Side-chain replacements in a minibinder against a nuclear transport factor 2 family protein

The target is a bacterial nuclear transport factor 2 family protein.

Target sequence: MSIQKMKEMFREMVISKNAALIPYYYHQEFLLYTNEQVTNYDEFLRSHQKYYATDIQYNVAYDEEAWVEQGNKLAGRVFITTSTKDTPPQKIEVILIAHYREDKLYRLWELTYPDWSKLPAFKE

Starting binder sequence: SEEMTEAEREEERADQENARLADEARRKVRRLEEQGNEEAVEEVKEGARTGLKSKEGRKELAELLERL

Predicted structure:
């Protein structure tokens, strides 16, 4: 089911920092809408290859009560905690809507608090 | 705009090959799941988890997909 696929992706790709799995979980026509930005598949891949090469560590927790799923669409509330050896953990709340196509993530809309793109660890 | 370097061309080729193999692996997993063959499903997933990281790994994954 889509919720379990998303949890698998968070475990196998995000927590393990394995960007090579992006084509396994994400459709090549993928678009990410995060806060005020739109990111296509190639941009998504390059940014994750970049960030997964740093010392940023990721953990993911789920608000199990918030999941909604119908067909190839789901919505949820997740928490991504980032840390480095020099900084304490930063918790990021994510409200997401995902559409799947061909068993891969096709569209993902996210709102994050705080805005992850403005955090110092991710500024370039 | 500047021309792509050879390193950038090689990275692009690797990304294209990763996408092809990942798609093949995903289709294989779907078929194996429909058959209820959970052991083979995990074998393919482990192959993808480790094999999409290098040219050698991609070759090994391709061989695994042919066997299953």
């Amino acid at each position: 089911m889509s919720i379990q696929k998303m949890k698998e992706m968070f475990r196998e790709m995000v927590i393990s920092k394995n960007a090579a799995l992006i084509p396994y979980y994400y459709h090549q026509e993928f678009l990410l809408y995060t806060n005020e930005q739109v990111t296509n598949y190639d941009e998504f891949l390059r940014s994750h290859q970049k960030y997964y090469a740093t010392d940023i560590q990721y953990n993911v927790a789920y608000d199990e009560e918030a999941w909604v799923e119908q067909g190839n669409k789901l919505a949820g509330r997740v928490f991504i905690t980032t840390s480095t050896k020099d900084t304490p953990p930063q918790k990021i709340e994510v409200i997401l809507i995902a559409h799947y196509r061909e068993d891969k993530l096709y569209r993902l809309w996210e709102l994050t608090y705080p805005d992850w793109s403005k955090l110092p660890a991710f500024k370039e | 705009s500047e021309e792509m370097t050879e390193a950038e061309r090689e990275e692009e080729r690797a990304d294209q090959e990763n996408a092809r193999l990942a798609d093949e692996a995903r289709r294989k997993v779907r078929r194996l799941e429909e058959q209820g063959n959970e052991e083979a499903v995990e074998e393919v997933k482990e192959g993808a988890r480790t094999g999409l990281k290098s040219k050698e790994g991609r070759k090994e994954l391709a061989e695994l997909l042919e066997r299953l």

All structures and binding outcomes described here are computed predictions, and none has been measured.

1. The first variant is N18H. Asn18, on the binder's first helix, makes only glancing contact with the target's Pro23. With histidine there, the binder is predicted to bind more weakly, so the starting sequence remains the working design. The model cannot place this variant on the target with confidence, which leaves no new contacts to examine. A rigid ring may be harder to accommodate beside the proline than a small amide.

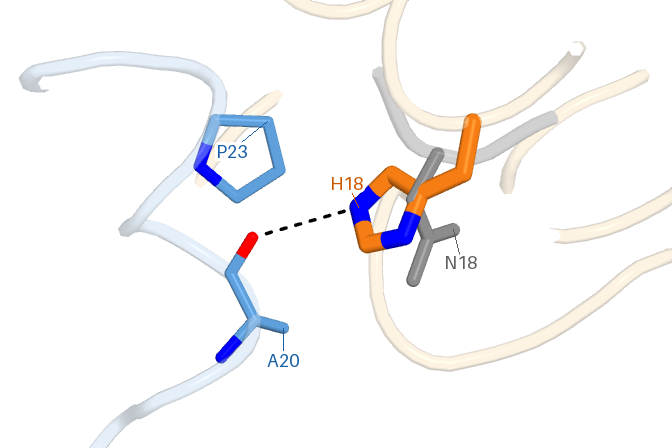
N18H near the target's Ala20 and Pro23, with the old side chain in gray, the new one in orange and target residues in blue. Here and below, any dashes link polar atoms that lie close in one sampled model; the text follows the consensus of the predictions, so the two can differ.

2. V29I replaces a valine farther along the first helix that just brushes the target's Tyr24. The variant ranks worse and is set aside. No reliable bound arrangement emerges for it. Isoleucine keeps valine's branched, hydrophobic character and adds just one carbon, so the result hints that extra bulk is unwelcome here.

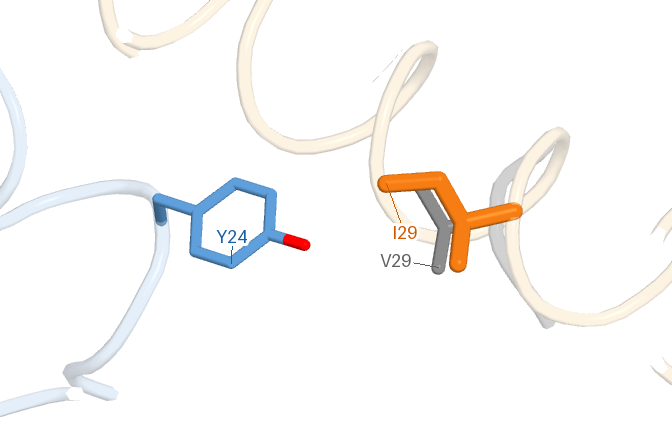
V29I on the binder, shown with the target's Tyr24.

3. V29M exchanges the same valine, at the fringe of the target's Tyr24, for a longer, unbranched side chain. Predicted affinity is far lower, and Val29 stays. The binder's placement is again uncertain. Methionine is flexible and generally comfortable in a helix, so its added length is a more plausible problem than any strain on the helical backbone.

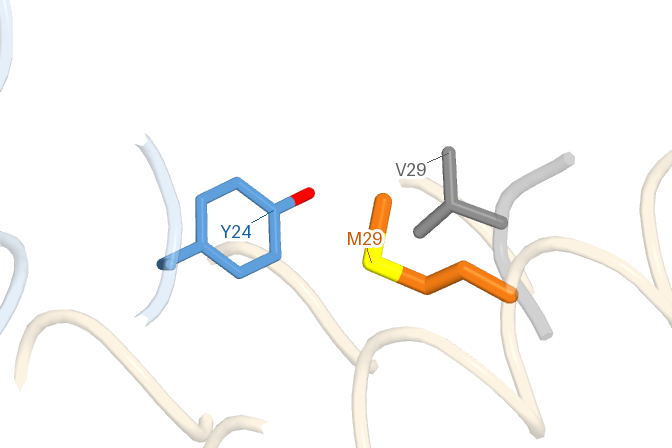
The V29M replacement beside Tyr24 of the target.

4. E11Q removes the charge from the binder's Glu11, a first-helix residue that forms a salt bridge with the target's Arg46. This variant is predicted to bind much more tightly and becomes the working design. Gln11 gives up the salt bridge and lightly touches the target's Gln49. Elsewhere, binder Arg49 gains packing against target Glu12, while binder Ala48 loses its packing against target Tyr24. These contacts do not readily explain so large a gain. One possibility is that a neutral amide relieves repulsion within a very acidic stretch of the binder. An exposed salt bridge can also be worth little, since water already satisfies both charges well.

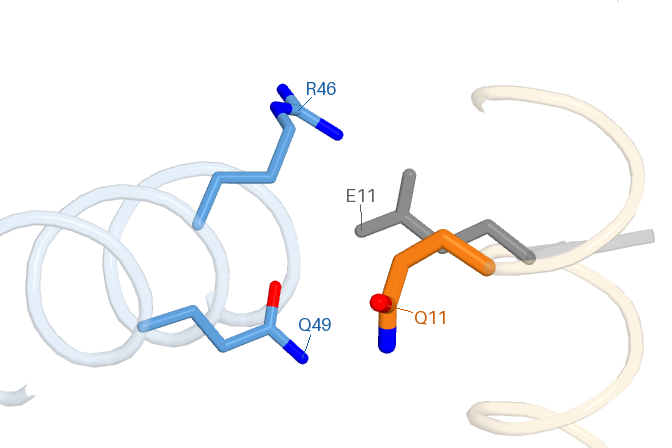
E11Q, with the target's Arg46 and Gln49 drawn.

5. In a loop of the binder, K53T shortens a lysine that grazes the target's Asn18 and Ala20. By the model, the variant is less likely to bind than the working design, and it is dropped. Thr53 keeps a light contact with target Asn18 but no longer reaches Ala20. Lysine's length or charge may help here, although such faint contacts are thin evidence.

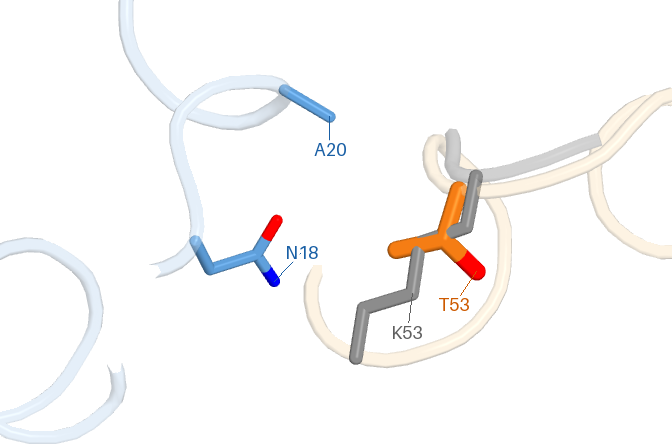
K53T in the binder's loop, near target residues Asn18 and Ala20.

6. L52K alters the neighboring loop residue, Leu52, which rests against the target's Ala20. The replacement is predicted to diminish binding sharply, so leucine is retained. The model finds no dependable complex. Leucine against alanine is a simple hydrophobic contact, and lysine probably spoils it by bringing a charge to a spot where it would have to shed water without a compensating partner.

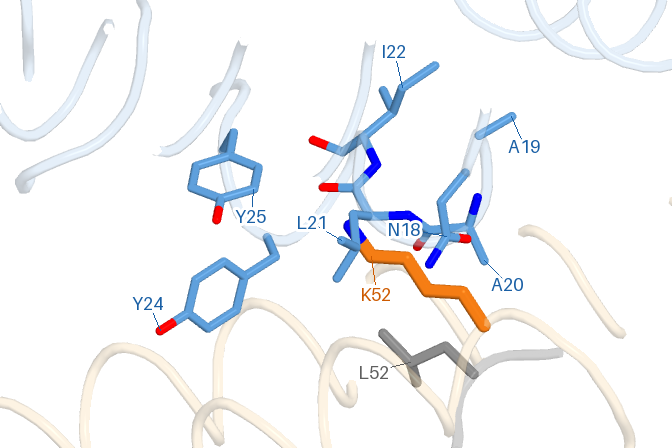
The L52K variant laid onto the working design's pose, with target residues including Ala20, Leu21 and Tyr24.

7. V29I is now tried in the design that carries E11Q, where the binder's Val29 still skims the target's Tyr24. It ranks worse than the working design and is not kept. This time the contacts can be read: Ile29 touches Tyr24 just as lightly as valine does, and binder Leu52 loses its packing against target Ala20. The extra carbon appears to add nothing locally, and it may shift the binder enough to loosen a contact elsewhere.

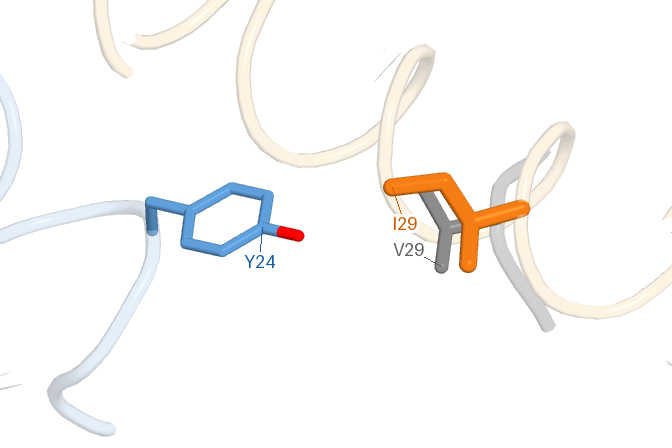
A close view of V29I and the target's Tyr24.

8. Q11A trims the binder's Gln11, in light contact with the target's Gln49, to a methyl group. Predicted affinity is lower, and glutamine stays. Ala11 makes no consistent contact with the target. Alanine is also uncharged and favors helices, so removing glutamate's charge is probably only part of glutamine's advantage. Its reach and polar tip seem to count too.

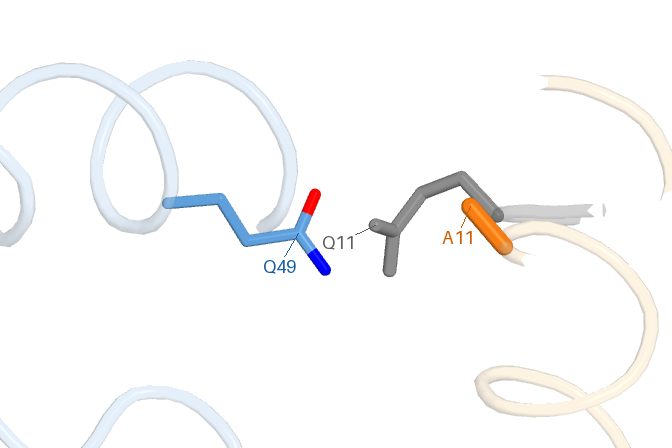
Q11A, shown alongside Gln49 of the target.

9. D23T replaces Asp23, which extends from the binder's first helix to form a salt bridge with Lys104 on a target strand. The variant is much less likely to bind, by the model, and is discarded. It has no well-defined position on the target. Losing the charge pair is a likely cause, though threonine also branches close to the backbone, which tends to destabilize helices. This variant cannot separate the two effects.

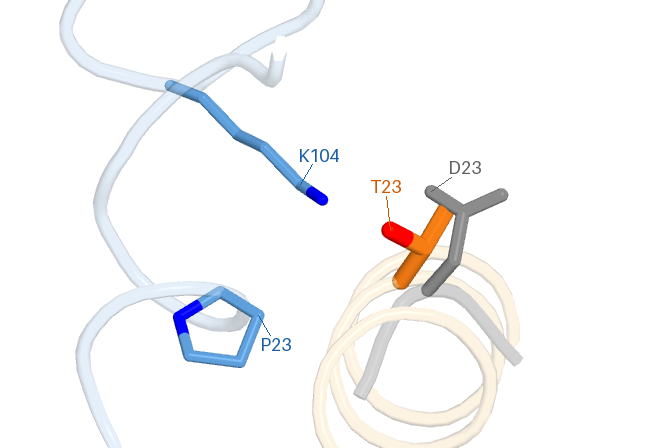
The D23T variant superimposed on the working design's pose, with the target's Pro23 and Lys104.

10. N18W puts tryptophan in place of the binder's Asn18, which in the working design lightly contacts the target's Ala20 and Pro23. The binder is predicted to bind far more weakly, so asparagine remains. No trustworthy complex is obtained. Both histidine and tryptophan fare poorly at this position, suggesting that there is little room for a ring. A light contact need not mean that a pocket is waiting to be filled.

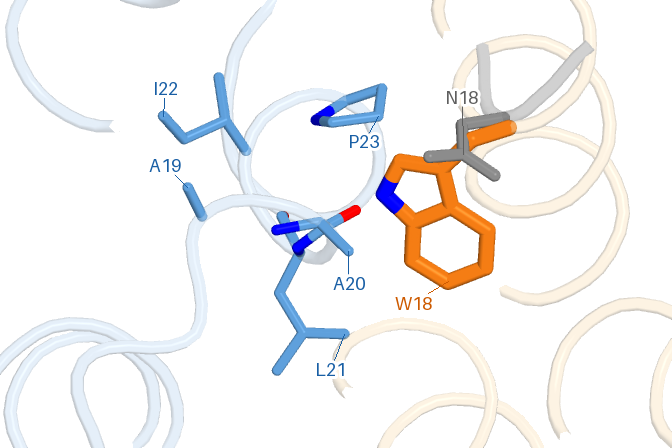
The N18W variant overlaid on the working design's pose, next to the target segment from Ala19 to Pro23.

11. D15A removes the carboxylate of the binder's Asp15, a first-helix residue that lies against the target's Leu45 and hydrogen-bonds to its Gln49. The variant ranks far worse, leaving the working design unchanged. The model cannot settle how it would sit on the target. Alanine's side chain can make no hydrogen bond and offers less surface to Leu45, so the replacement probably removes an anchor for this end of the helix.

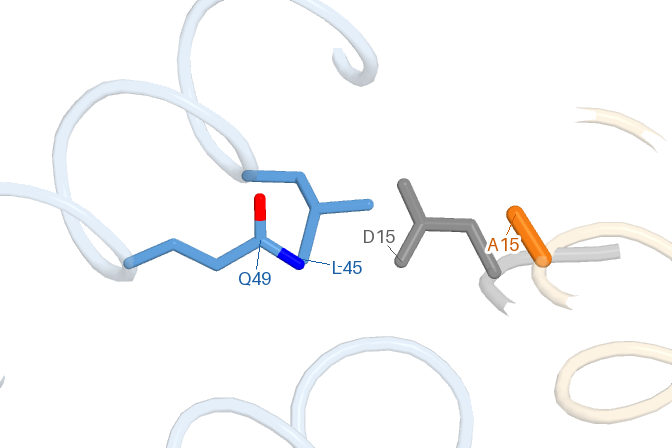
D15A with target residues Leu45 and Gln49.

12. Q11Y places an aromatic ring where the binder's Gln11 brushes the target's Gln49. A large fall in affinity is predicted, and Gln11 is kept. The bound geometry is too uncertain to interpret. Tyrosine is neutral and can form hydrogen bonds, but it may be too broad and stiff for this site. Of the four residues seen at this position, the flexible, neutral amide does best.

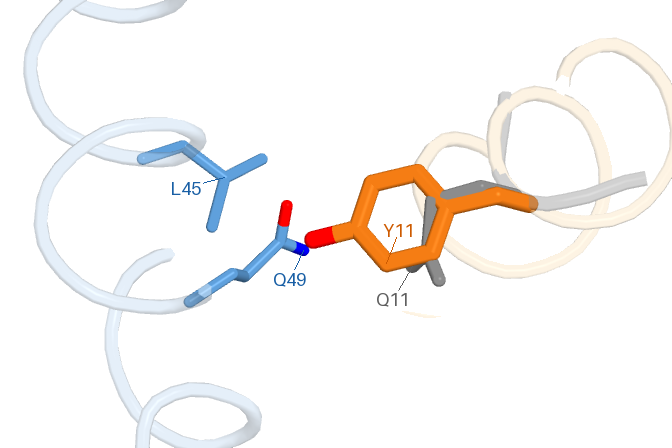
The Q11Y variant laid onto the working design's pose, near the target's Leu45 and Gln49.

13. A22M lengthens Ala22, whose methyl group on the binder's first helix nestles against the target's Pro23 and Tyr24. This is predicted to diminish binding greatly, and the variant is rejected. It yields no convincing bound structure. Alanine's small size probably lets the helix lie close to the two target rings, whereas methionine would hold the surfaces apart despite being hydrophobic.

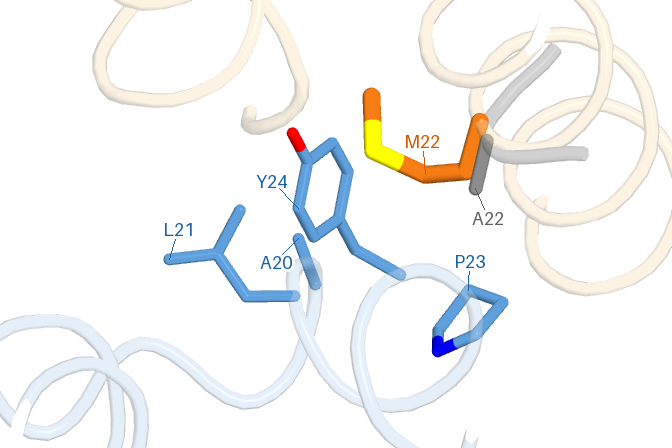
A22M beside the target's Ala20, Leu21, Pro23 and Tyr24.

14. On the binder's second helix, K45E reverses the charge of Lys45, the salt-bridge partner of the target's Glu8. The variant is predicted to bind more weakly, so lysine stays. Glu45 loses that bridge and only grazes the target's Tyr24. Binder Arg26 also loses its salt bridge to target Asp103 and its packing against target Lys104, while binder Lys53 gains packing against target Asn18. The simplest reading is that acidic Glu8 prefers a positive neighbor, though the other shifts may contribute.

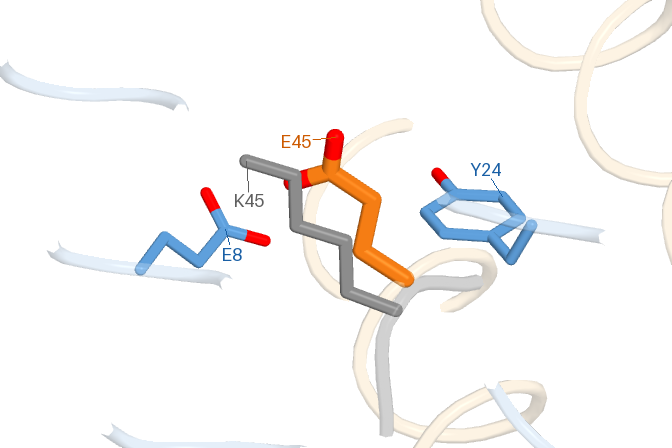
K45E, drawn with Glu8 and Tyr24 of the target.

15. A48V enlarges Ala48, a second-helix residue that in the working design makes only slight contact with the target's Leu21. Predicted affinity is much higher, and this variant, carrying E11Q/A48V, becomes the working design. Val48 packs against the target's Tyr24, and binder Gln11 now sits more firmly against target Gln49. Valine's two additional methyl groups probably fill space beside the tyrosine ring that alanine leaves open. The salt bridge between binder Arg26 and target Asp103 is lost here too, which suggests that this particular pairing is dispensable.

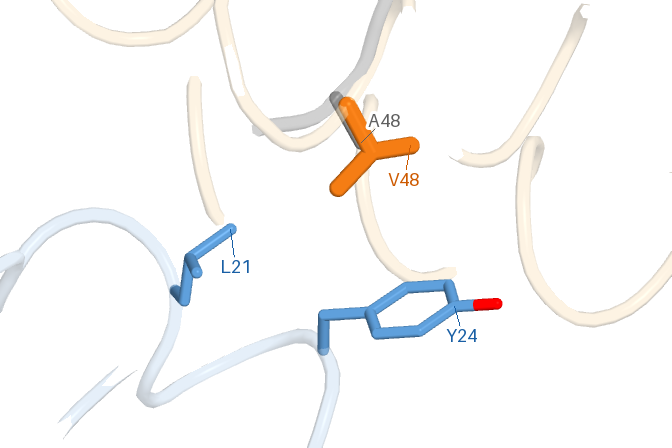
A48V near the target's Leu21 and Tyr24.

16. E39K reverses the charge of Glu39, a residue on the binder's second helix with no persistent target contact. Predicted binding is essentially unchanged, and the working design keeps glutamate. Lys39 makes no lasting contact either. Set beside K45E, this suggests that a charge matters mainly when it has a partner across the interface.

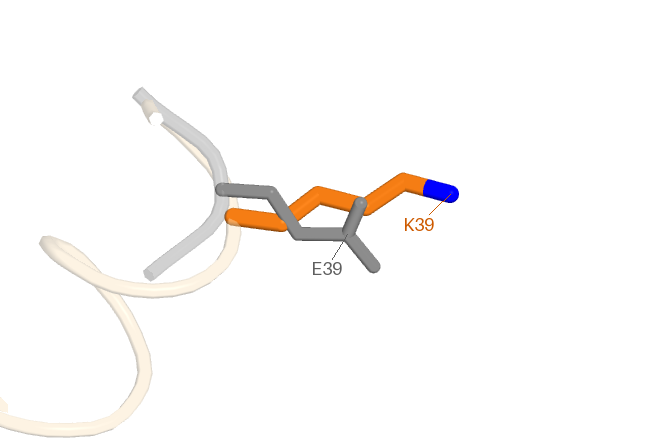
E39K on the binder, with no target residue close enough to be drawn.

17. V48T swaps a methyl group for a hydroxyl on the binder's Val48, which lies against the target's Tyr24. By the model, this variant is far less likely to bind, and valine is retained. The complex can no longer be predicted with confidence. Threonine has nearly the same shape as valine, so polarity is the likely difficulty: a hydroxyl is costly to bury without a good hydrogen-bond partner.

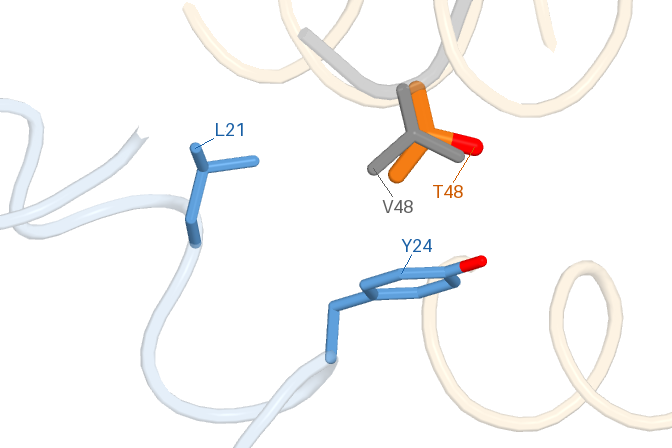
The V48T variant superimposed on the working design's pose, with target residues Leu21 and Tyr24.

The best design overall is E11Q/A48V. It ranks far better than the starting design, and its interface is predicted with confidence.

Final binder sequence: SEEMTEAEREQERADQENARLADEARRKVRRLEEQGNEEAVEEVKEGVRTGLKSKEGRKELAELLERL

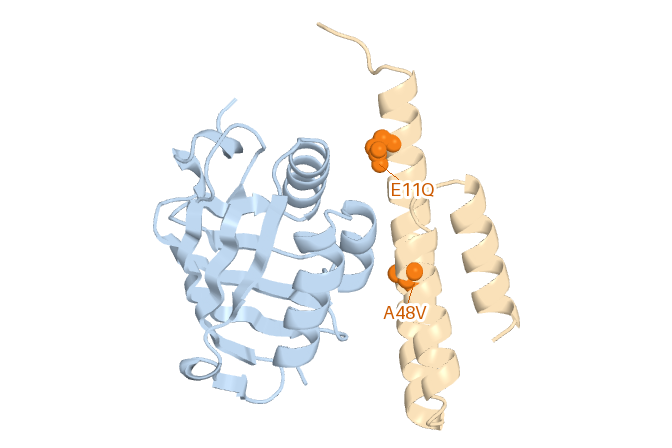
The whole final complex, with the target in pale blue, the binder in pale orange and the E11Q/A48V side chains as orange spheres.

The predictions favor a binder that fits closely around the target's Tyr24. The binder's Ala22, Ala25, Arg26 and Val48 all pack against it, with Ala22 also meeting target Pro23 and Arg26 hydrogen-bonding to the tyrosine's backbone. Size needs to be matched position by position: alanine is favored at binder position 22, a nonpolar valine at 48, and valine over larger side chains at 29. The binder's Leu52 extends the hydrophobic contact to the target's Ala20.

Around this center, the predictions favor complementary polar groups. Binder Asp15 lies against target Leu45, pairs with Arg46 and hydrogen-bonds to Gln49, a target residue also met by the binder's neutral Gln11. An acid at binder position 23 suits target Lys104, and a base at binder position 45 suits target Glu8. In the final model, binder Arg30 pairs with target Asp103, and binder Arg49 engages target Glu12 and Asn18, although no variant tests either arginine.

The changes to avoid in the binder, according to the predictions, are rings at positions 11 and 18, added bulk at 22 and 29, polar or charged groups at 48 and 52, shortening Gln11 or Lys53, and giving up the charges of Asp15, Asp23 or Lys45.